# Designing an antibody Fv against a ParE-like toxin domain-containing protein

Target sequence: MIKVQLSNDNVLRVHYKAPQRIITKAVQLANEFINGSLLPRKLSNGKLRVIDVDTNNRIVIESTGKINLYEHQQYNKKIKLISR

Starting heavy (HC) and light (LC) chains, each numbered sequentially: VH: QVQLVQSGAEVKKPGSSVKVSCKASGYTFTSAFISWVRQAPGQGLEYLGIINTSNGSTNYNEKFKGRVTITADKSTSTAYMELSSLRSEDTAVYYCARILARLSLEERKKSVWGQGTMVTVSS VL: DVVMTQSPLSLPVTLGQPASISCRSSQSRTDSDRNPVIYWFQQRPGQSPRRLIYEISERSSGVPDRFSGSGSGTDFTLKISRVEAEDVGVYYCMQVIKDTKTFGQGTKLEIK

Co-folded model of the target and the binder:
């Protein structure tokens, strides 16, 4: 897991060997969420919020405010366990 | 307790400037944005601009670009809004507010407004 | 430029009855392909505004569940399921698109 700096002392937690292009786009999208200009999708009755980076890459925002970047297969596995 | 406490009322002449302060307490100052909003007597709300308190970057309503300057001082946890070249139509209550950037579900539910600062511009 | 149009501008309501306030965003050709994010505020007489709804439909802390927000695209609605005397005041929507924040004109809610 690699940590990448975000706005307002926030951190993007990267859970796989993501291409730099994906990390750059994920940082942009996460910062837009932080400044209130981007609305994530809600999952698990609003316990999780999700931003689609592209078809294969997802940002998951936990209820604690932790911001995570997952590859599609990791995401599907984790969402099935959480969303019950 | 989260608070935004603003400086007191001001009476100004046309052509002068005003600088309103907004002191934050009860939270980490750099963890949220500070917005500035005004309201002329009997009128609606008007957005002036916003500051990222962690890095000082700002965004202004284009109507006020060139006349408004928003700053923050991390050492005192205080944001400032300065409006120059004042006119009578700038007479309004000026608010600072924490209403946008949030991290956790619990913190996103919270917002706070300052008590407002009346600025009167008259000859 | 993005314009937010609120309707109605004046809303007399009988106590205990529902109320509905709408906000419509004009289209802009300038900056963003992002959908607007809508916030709702209440200003009681003589008070600072307070945020009721953030992110289209989320209630702020301390806001009763009789307040709800909804909408998509360019059309957004604040509903009050049963109006109480304390709900008297002016209601504002605010649209956020990228770097632009724009308030609607306000809706004055009164008890008739």
């Amino acid at each position: 897991m690699i940590k990448v700096q975000l706005s307002n002392d926030n951190v993007l937690r990267v859970h796989y060997k993501a291409p730099q292009r994906i990390i750059t786009k994920a940082v942009q999208l996460a910062n837009e969420f932080i400044n209130g200009s981007l609305l994530p999708r809600k999952l698990s009755n609003g316990k999780l919020r999700v931003i689609d980076v592209d078809t294969n890459n997802r940002i998951v925002i936990e209820s604690t405010g932790k911001i995570n970047l997952y590859e599609h297969q990791q995401y599907n596995k984790k969402i099935k366990l959480i969303s019950r | 307790q989260v608070q935004l406490v603003q400086s007191g009322a001001e009476v100004k002449k046309p052509g002068s400037s005003v600088k309103v302060s907004c002191k934050a307490s009860g939270y980490t100052f750099t963890s949220a944005f500070i917005s500035w909003v005004r309201q002329a007597p009997g009128q609606g709300l008007e957005y002036l601009g916003i500051i990222n308190t962690s890095n000082g970057s700002t965004n202004y309503n284009e109507k006020f670009k060139g006349r408004v300057t928003i700053t923050a001082d991390k050492s005192t946890s205080t944001a400032y809004m300065e409006l120059s070249s004042l006119r009578s139509e700038d007479t309004a209550v000026y608010y600072c507010a924490r209403i946008l950037a949030r991290l956790s579900l619990e913190e996103r539910k919270k917002s706070v407004w300052g008590q407002g600062t009346m600025v009167t511009v008259s000859s | 430029d993005v314009v937010m149009t609120q309707s109605p501008l004046s809303l007399p309501v009988t106590l205990g009855q529902p109320a509905s306030i709408s906000c419509r965003s004009s289209q802009s050709r300038t900056d963003s392909d992002r959908n607007p994010v809508i916030y709702w505020f209440q200003q009681r007489p003589g008070q600072s505004p307070r945020r009721l709804i953030y992110e289209i439909s989320e209630r702020s802390s301390g806001v009763p569940d009789r307040f709800s927000g909804s909408g998509s695209g360019t059309d957004f609605t604040l509903k009050i399921s049963r109006v109480e005397a304390e709900d008297v005041g002016v209601y504002y929507c605010m649209q956020v698109i990228k770097d632009t924040k724009t308030f609607g004109q306000g809706t004055k809610l009164e008890i008739k």

Every structure and outcome here reflects a computed view of the interface, not a laboratory measurement.

## Step 1

Problem: The starting design has no reliable pose, so its contacts are unknown. Is predicted binding diminished in the HC A101V, LC S57D variant?

Solution: Yes, diminished. The pose stays uncertain, leaving no contacts to explain why.

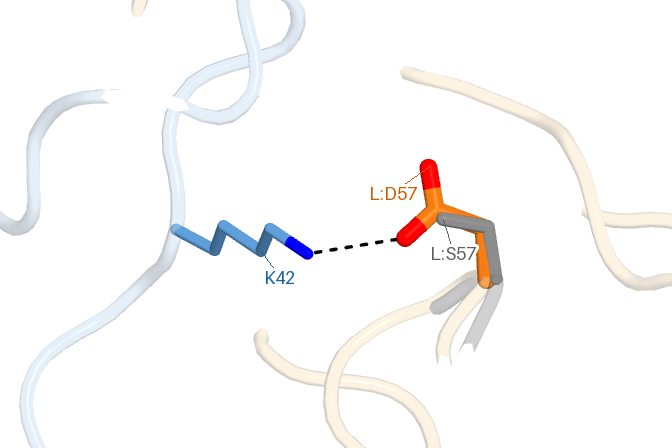
LC S57D near target K42, with the old binder overlaid on the new pose (old side chain gray, new orange, target blue). Each close-up shows one of several predicted models, with close polar atoms joined by dashes; some don't hold up in repeat predictions, and the text doesn't count them.

## Step 2

Problem: Still without a pose to consult, is predicted binding preserved, improved, or reduced following HC F33L and LC E55Y?

Solution: Reduced. This variant cannot be placed reliably either, so the cause is unclear. The start remains the running best.

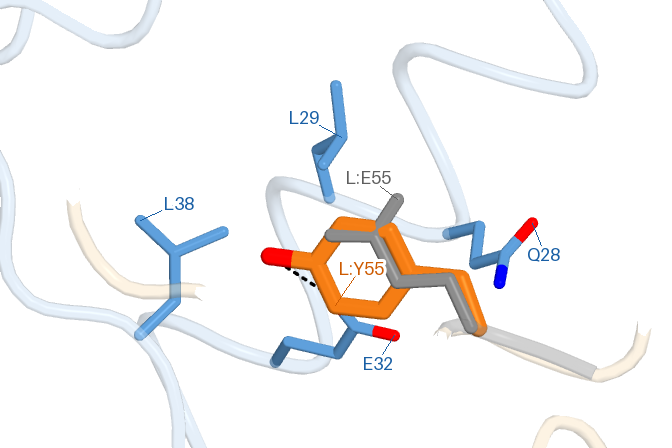
LC E55Y near target Q28, L29, E32 and L38, with the old binder overlaid on the new pose.

## Step 3

Problem: LC E58, in CDR-L2, has no established contacts. Can you assess whether LC E58D damages predicted binding?

Solution: It doesn't; predicted binding improves greatly, and the change is kept. LC D58 forms salt bridges with target K42 and R49. Aspartate is one methylene shorter than glutamate, which probably positions the same charge better between them.

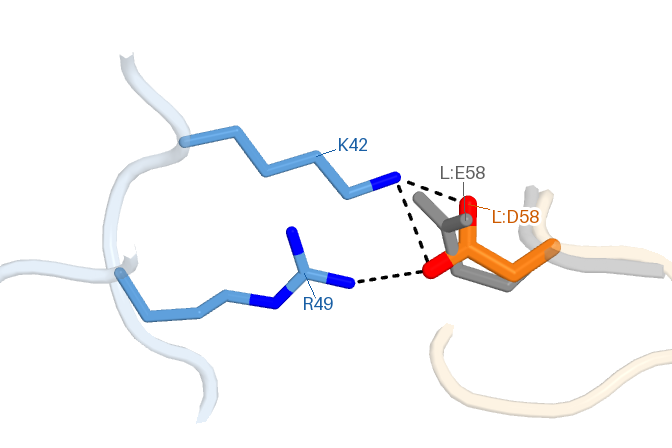
LC E58D with target K42 and R49.

## Step 4

Problem: HC I99 in CDR-H3 makes no consistent contact, and LC K101 in CDR-L3 grazes target N35. After HC I99R and LC K101F, is the binder expected to attach better?

Solution: Yes, far better, and both changes carry forward. HC R99 hydrogen-bonds to the backbone of target I34 and N35 and rests against N35, while LC F101 makes no lasting contact. HC A101 gains contacts with target N8 and N10 as HC T30, F33 and L100 lose some of theirs. Arginine's reach to backbone carbonyls plausibly helps, though neither change is tested alone.

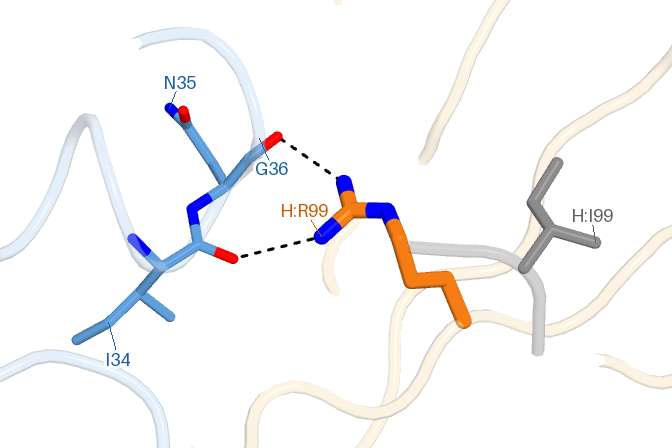
HC I99R with target I34, N35 and G36.

## Step 5

Problem: HC N52 in CDR-H2 hydrogen-bonds to target S7 and N8, while HC R99 holds the target backbone. Is predicted binding gained or reduced with HC N52T and HC R99H?

Solution: Sharply reduced, and the pose becomes uncertain. Both replacements are shorter, so either may fail to reach its hydrogen-bond partners.

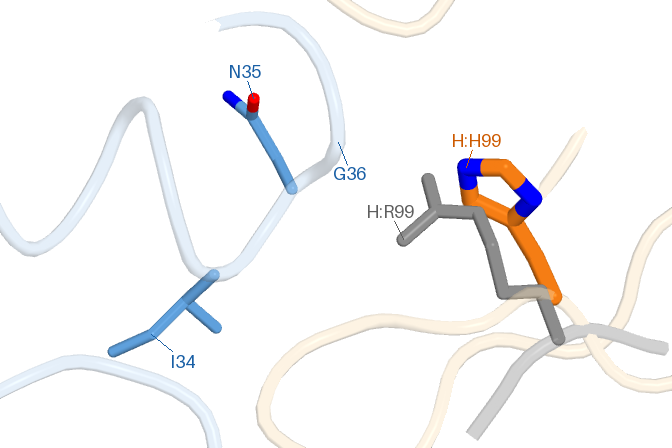
HC R99H with target I34, N35 and G36.

## Step 6

Problem: LC R34 in CDR-L1 forms a salt bridge with target E32 and leans on target L38. Is predicted binding diminished in the LC R34G variant?

Solution: Yes, greatly, and no dependable pose remains. Glycine removes the charge and the packing surface, and may also loosen the loop.

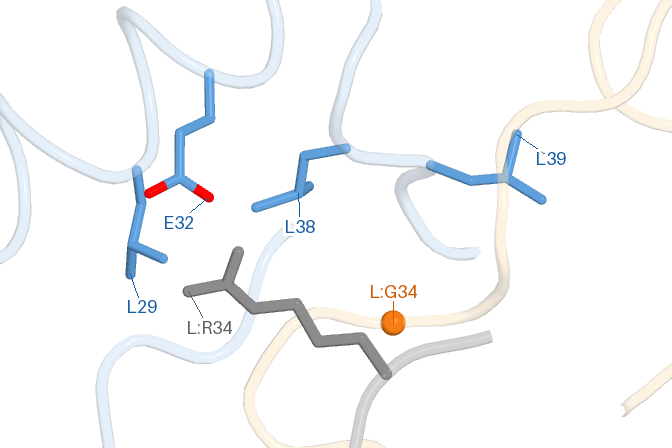
LC R34G with target L29, E32, L38 and L39.

## Step 7

Problem: LC V96 in CDR-L3 sits against target S37. Is predicted binding preserved, improved, or reduced following LC V96I?

Solution: Preserved, and the running best stands. Isoleucine keeps the same contact, so its extra carbon apparently adds little. Elsewhere, HC R108 approaches the like-charged target R49.

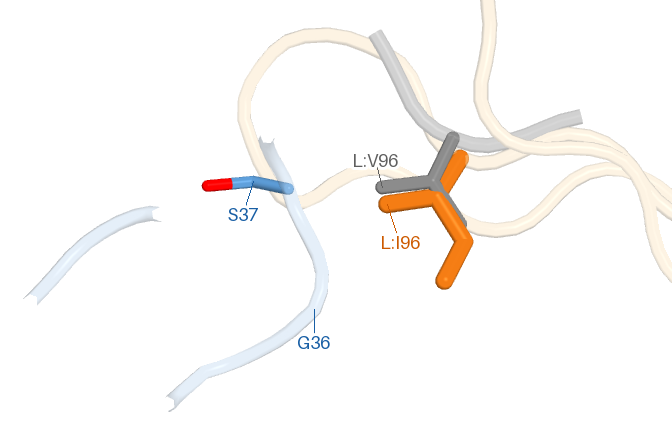
LC V96I with target G36 and S37.

## Step 8

Problem: HC L103 in CDR-H3 nestles among target N10, F33, I34, G65 and I67. LC E55 in CDR-L2 meets target L39, K42 and R49 through packing, a backbone hydrogen bond and a salt bridge, respectively. Do HC L103I and LC E55W damage predicted binding?

Solution: They do, severely. HC I103 only brushes target G65, while LC W55 lies against target F33, L39 and R49 without either polar link. HC N52 and R99 also lose contacts. Isoleucine's earlier branching may fit poorly, and tryptophan cannot pair charges; either could be responsible.

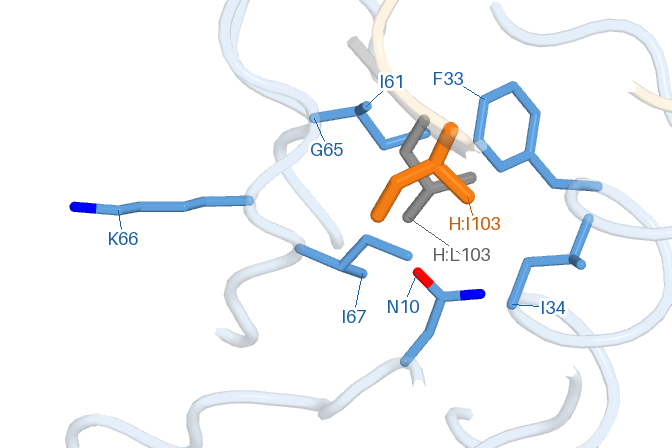
HC L103I with target N10, F33, I34, G65 and I67.

## Step 9

Problem: LC R34 and LC E55 pair with target E32 and R49, respectively. Is predicted binding gained or reduced with LC R34H and LC E55Y?

Solution: Greatly reduced, with no trustworthy pose. Tyrosine is neutral and histidine mostly so, which probably costs both salt bridges.

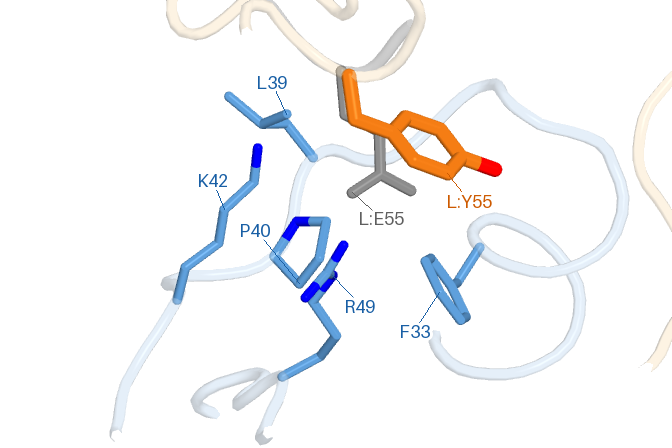
LC E55Y overlaid on the earlier design's pose, with target F33, L39, P40, K42 and R49.

## Step 10

Problem: HC S31 in CDR-H1 only skims target N8. Is predicted binding diminished in the HC S31W variant?

Solution: Yes, diminished. Tryptophan makes only glancing contact with target N8 and D9, and HC R108 again nears target R49. The large ring may find nowhere to bury itself on this polar loop.

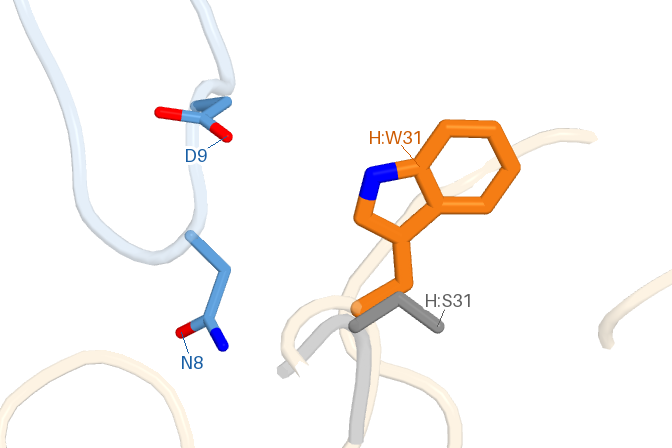
HC S31W with target N8 and D9.

## Step 11

Problem: HC S54 in CDR-H2 rests on target N8, and LC D99 in CDR-L3 hydrogen-bonds to target S37. Could you say whether, after HC S54H and LC D99Q, the binder is expected to attach better?

Solution: Yes, and this becomes the running best. HC H54 stays against target N8, while LC Q99 trades its hydrogen bond for packing against target N35. HC N52 loses its bond to target S7, and HC R108 nears target R49. These contacts don't readily explain the gain.

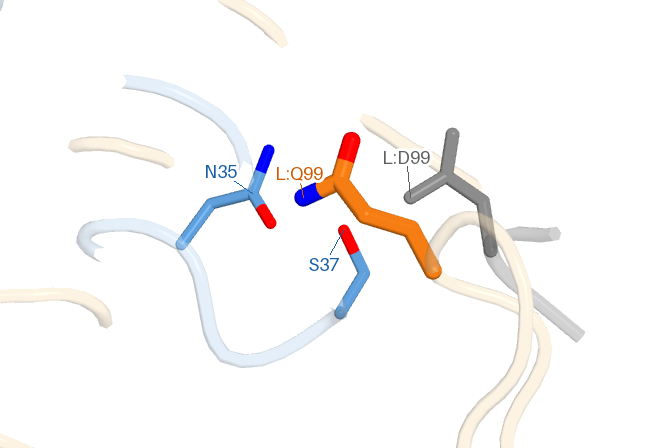
LC D99Q with target N35 and S37.

## Step 12

Problem: Framework residue LC Y54 lightly touches target R49. Is predicted binding preserved, improved, or reduced following LC Y54W?

Solution: Preserved, and the change is not kept. Tryptophan touches just as lightly, although LC E55 gains contact with target P40. Either ring seems tolerable at this edge.

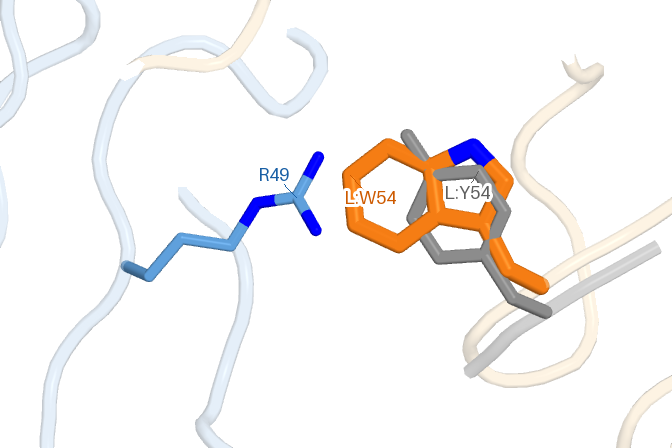
LC Y54W with target R49.

## Step 13

Problem: HC L105 in CDR-H3 lies against target K47 and S63, bonding backbone to backbone with the latter. LC V37 in CDR-L1 covers target S37, L38 and L39. Do HC L105R and LC V37G damage predicted binding?

Solution: They do, badly. HC R105 keeps target S63 and hydrogen-bonds to target G46's backbone, but leaves target K47 and approaches the positive target R49. LC G37 has no stable contact. Repulsion and lost packing may both contribute.

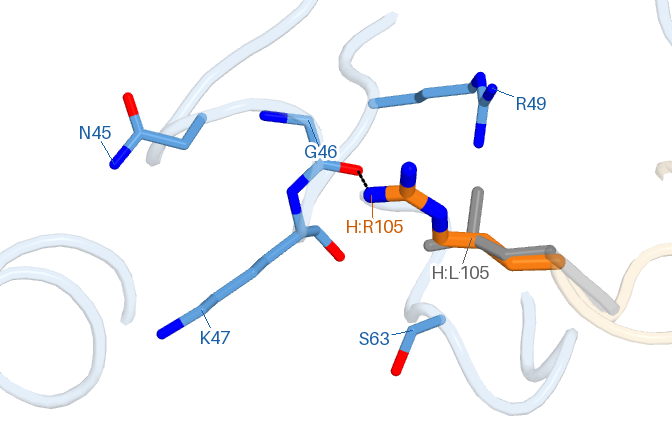
HC L105R with target G46, K47, R49 and S63.

## Step 14

Problem: HC H54 rests on target N8, and HC R102 in CDR-H3 grazes target N10. Is predicted binding gained or reduced with HC H54F and HC R102P?

Solution: Reduced. HC F54 covers target N8 and D9, HC P102 makes no persistent contact, and HC R99 loses its hold on target I34 and N35. Proline may distort CDR-H3, though its effect is not isolated.

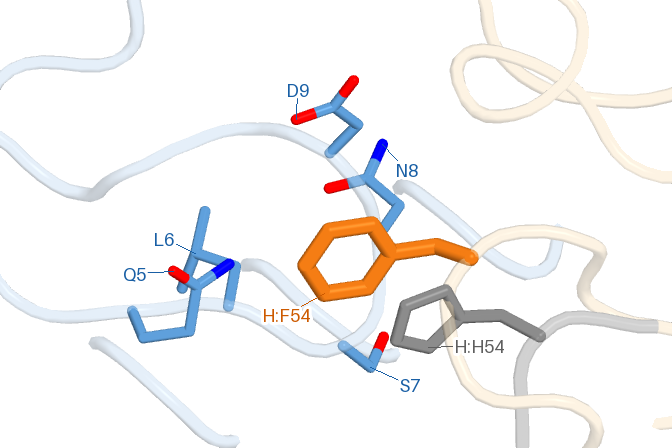
HC H54F with target Q5 through D9.

## Step 15

Problem: HC R99 bonds to the backbone of target I34 and N35, and LC D58 pairs with target K42 and R49. Is predicted binding diminished in the HC R99I, LC D58E variant?

Solution: Yes, greatly. Restoring these starting residues leaves the pose unresolved. Isoleucine's side chain cannot hydrogen-bond, and glutamate probably misplaces its charge.

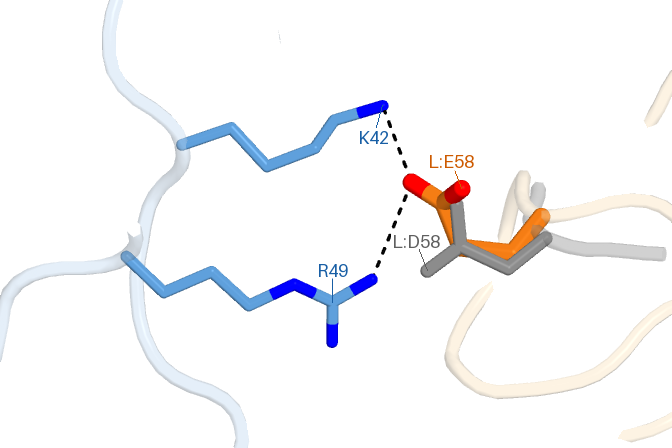
LC D58E with target K42 and R49.

## Step 16

Problem: LC E55 still contacts target L39, K42 and R49. Is predicted binding preserved, improved, or reduced following LC E55Y alone?

Solution: Reduced. Tyrosine lies against target F33 and L39 but gives up the hydrogen bond to target K42 and the salt bridge with target R49. HC L103 also loses target N10. Aromatic packing apparently cannot replace the polar links.

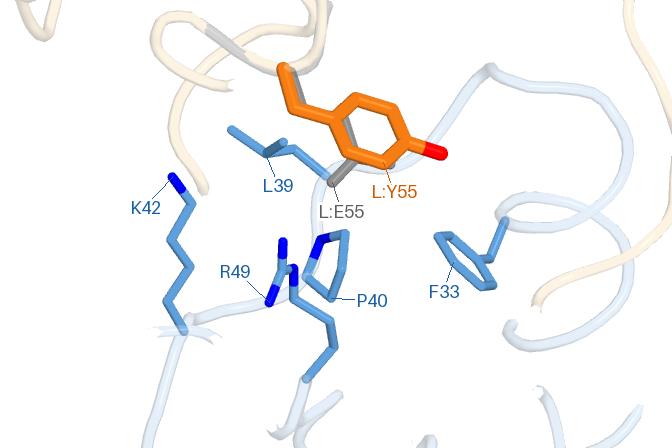
LC E55Y with target F33, L39, P40, K42 and R49.

## What this target wants

The best design overall carries HC S54H, HC I99R, LC E58D, LC D99Q and LC K101F, and is predicted to bind far better than the start, in a well-defined pose.

Final sequence: VH: QVQLVQSGAEVKKPGSSVKVSCKASGYTFTSAFISWVRQAPGQGLEYLGIINTHNGSTNYNEKFKGRVTITADKSTSTAYMELSSLRSEDTAVYYCARRLARLSLEERKKSVWGQGTMVTVSS VL: DVVMTQSPLSLPVTLGQPASISCRSSQSRTDSDRNPVIYWFQQRPGQSPRRLIYEISDRSSGVPDRFSGSGSGTDFTLKISRVEAEDVGVYYCMQVIKQTFTFGQGTKLEIK

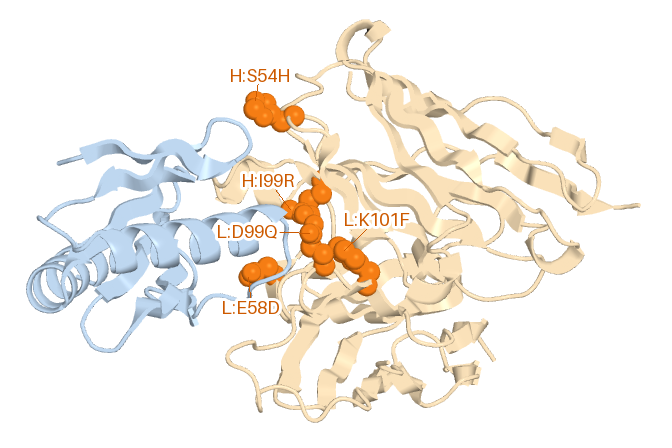
The final complex, with the target pale blue, the binder pale orange and side chains that differ from the start as orange spheres.

The predictions favor matched charges on the light chain: a short aspartate at LC 58 for target K42 and R49, glutamate at LC 55 for target R49, and arginine at LC 34 for target E32. Each preference is supported by a change made alone.

On the less direct evidence of paired changes, they favor arginine at HC 99 and asparagine at HC 52 for hydrogen bonds, with leucines at HC 103 and 105 and valine at LC 37 for packing. They disfavor neutralizing the salt bridges, placing tryptophan at HC 31 and, more tentatively, introducing proline at HC 102.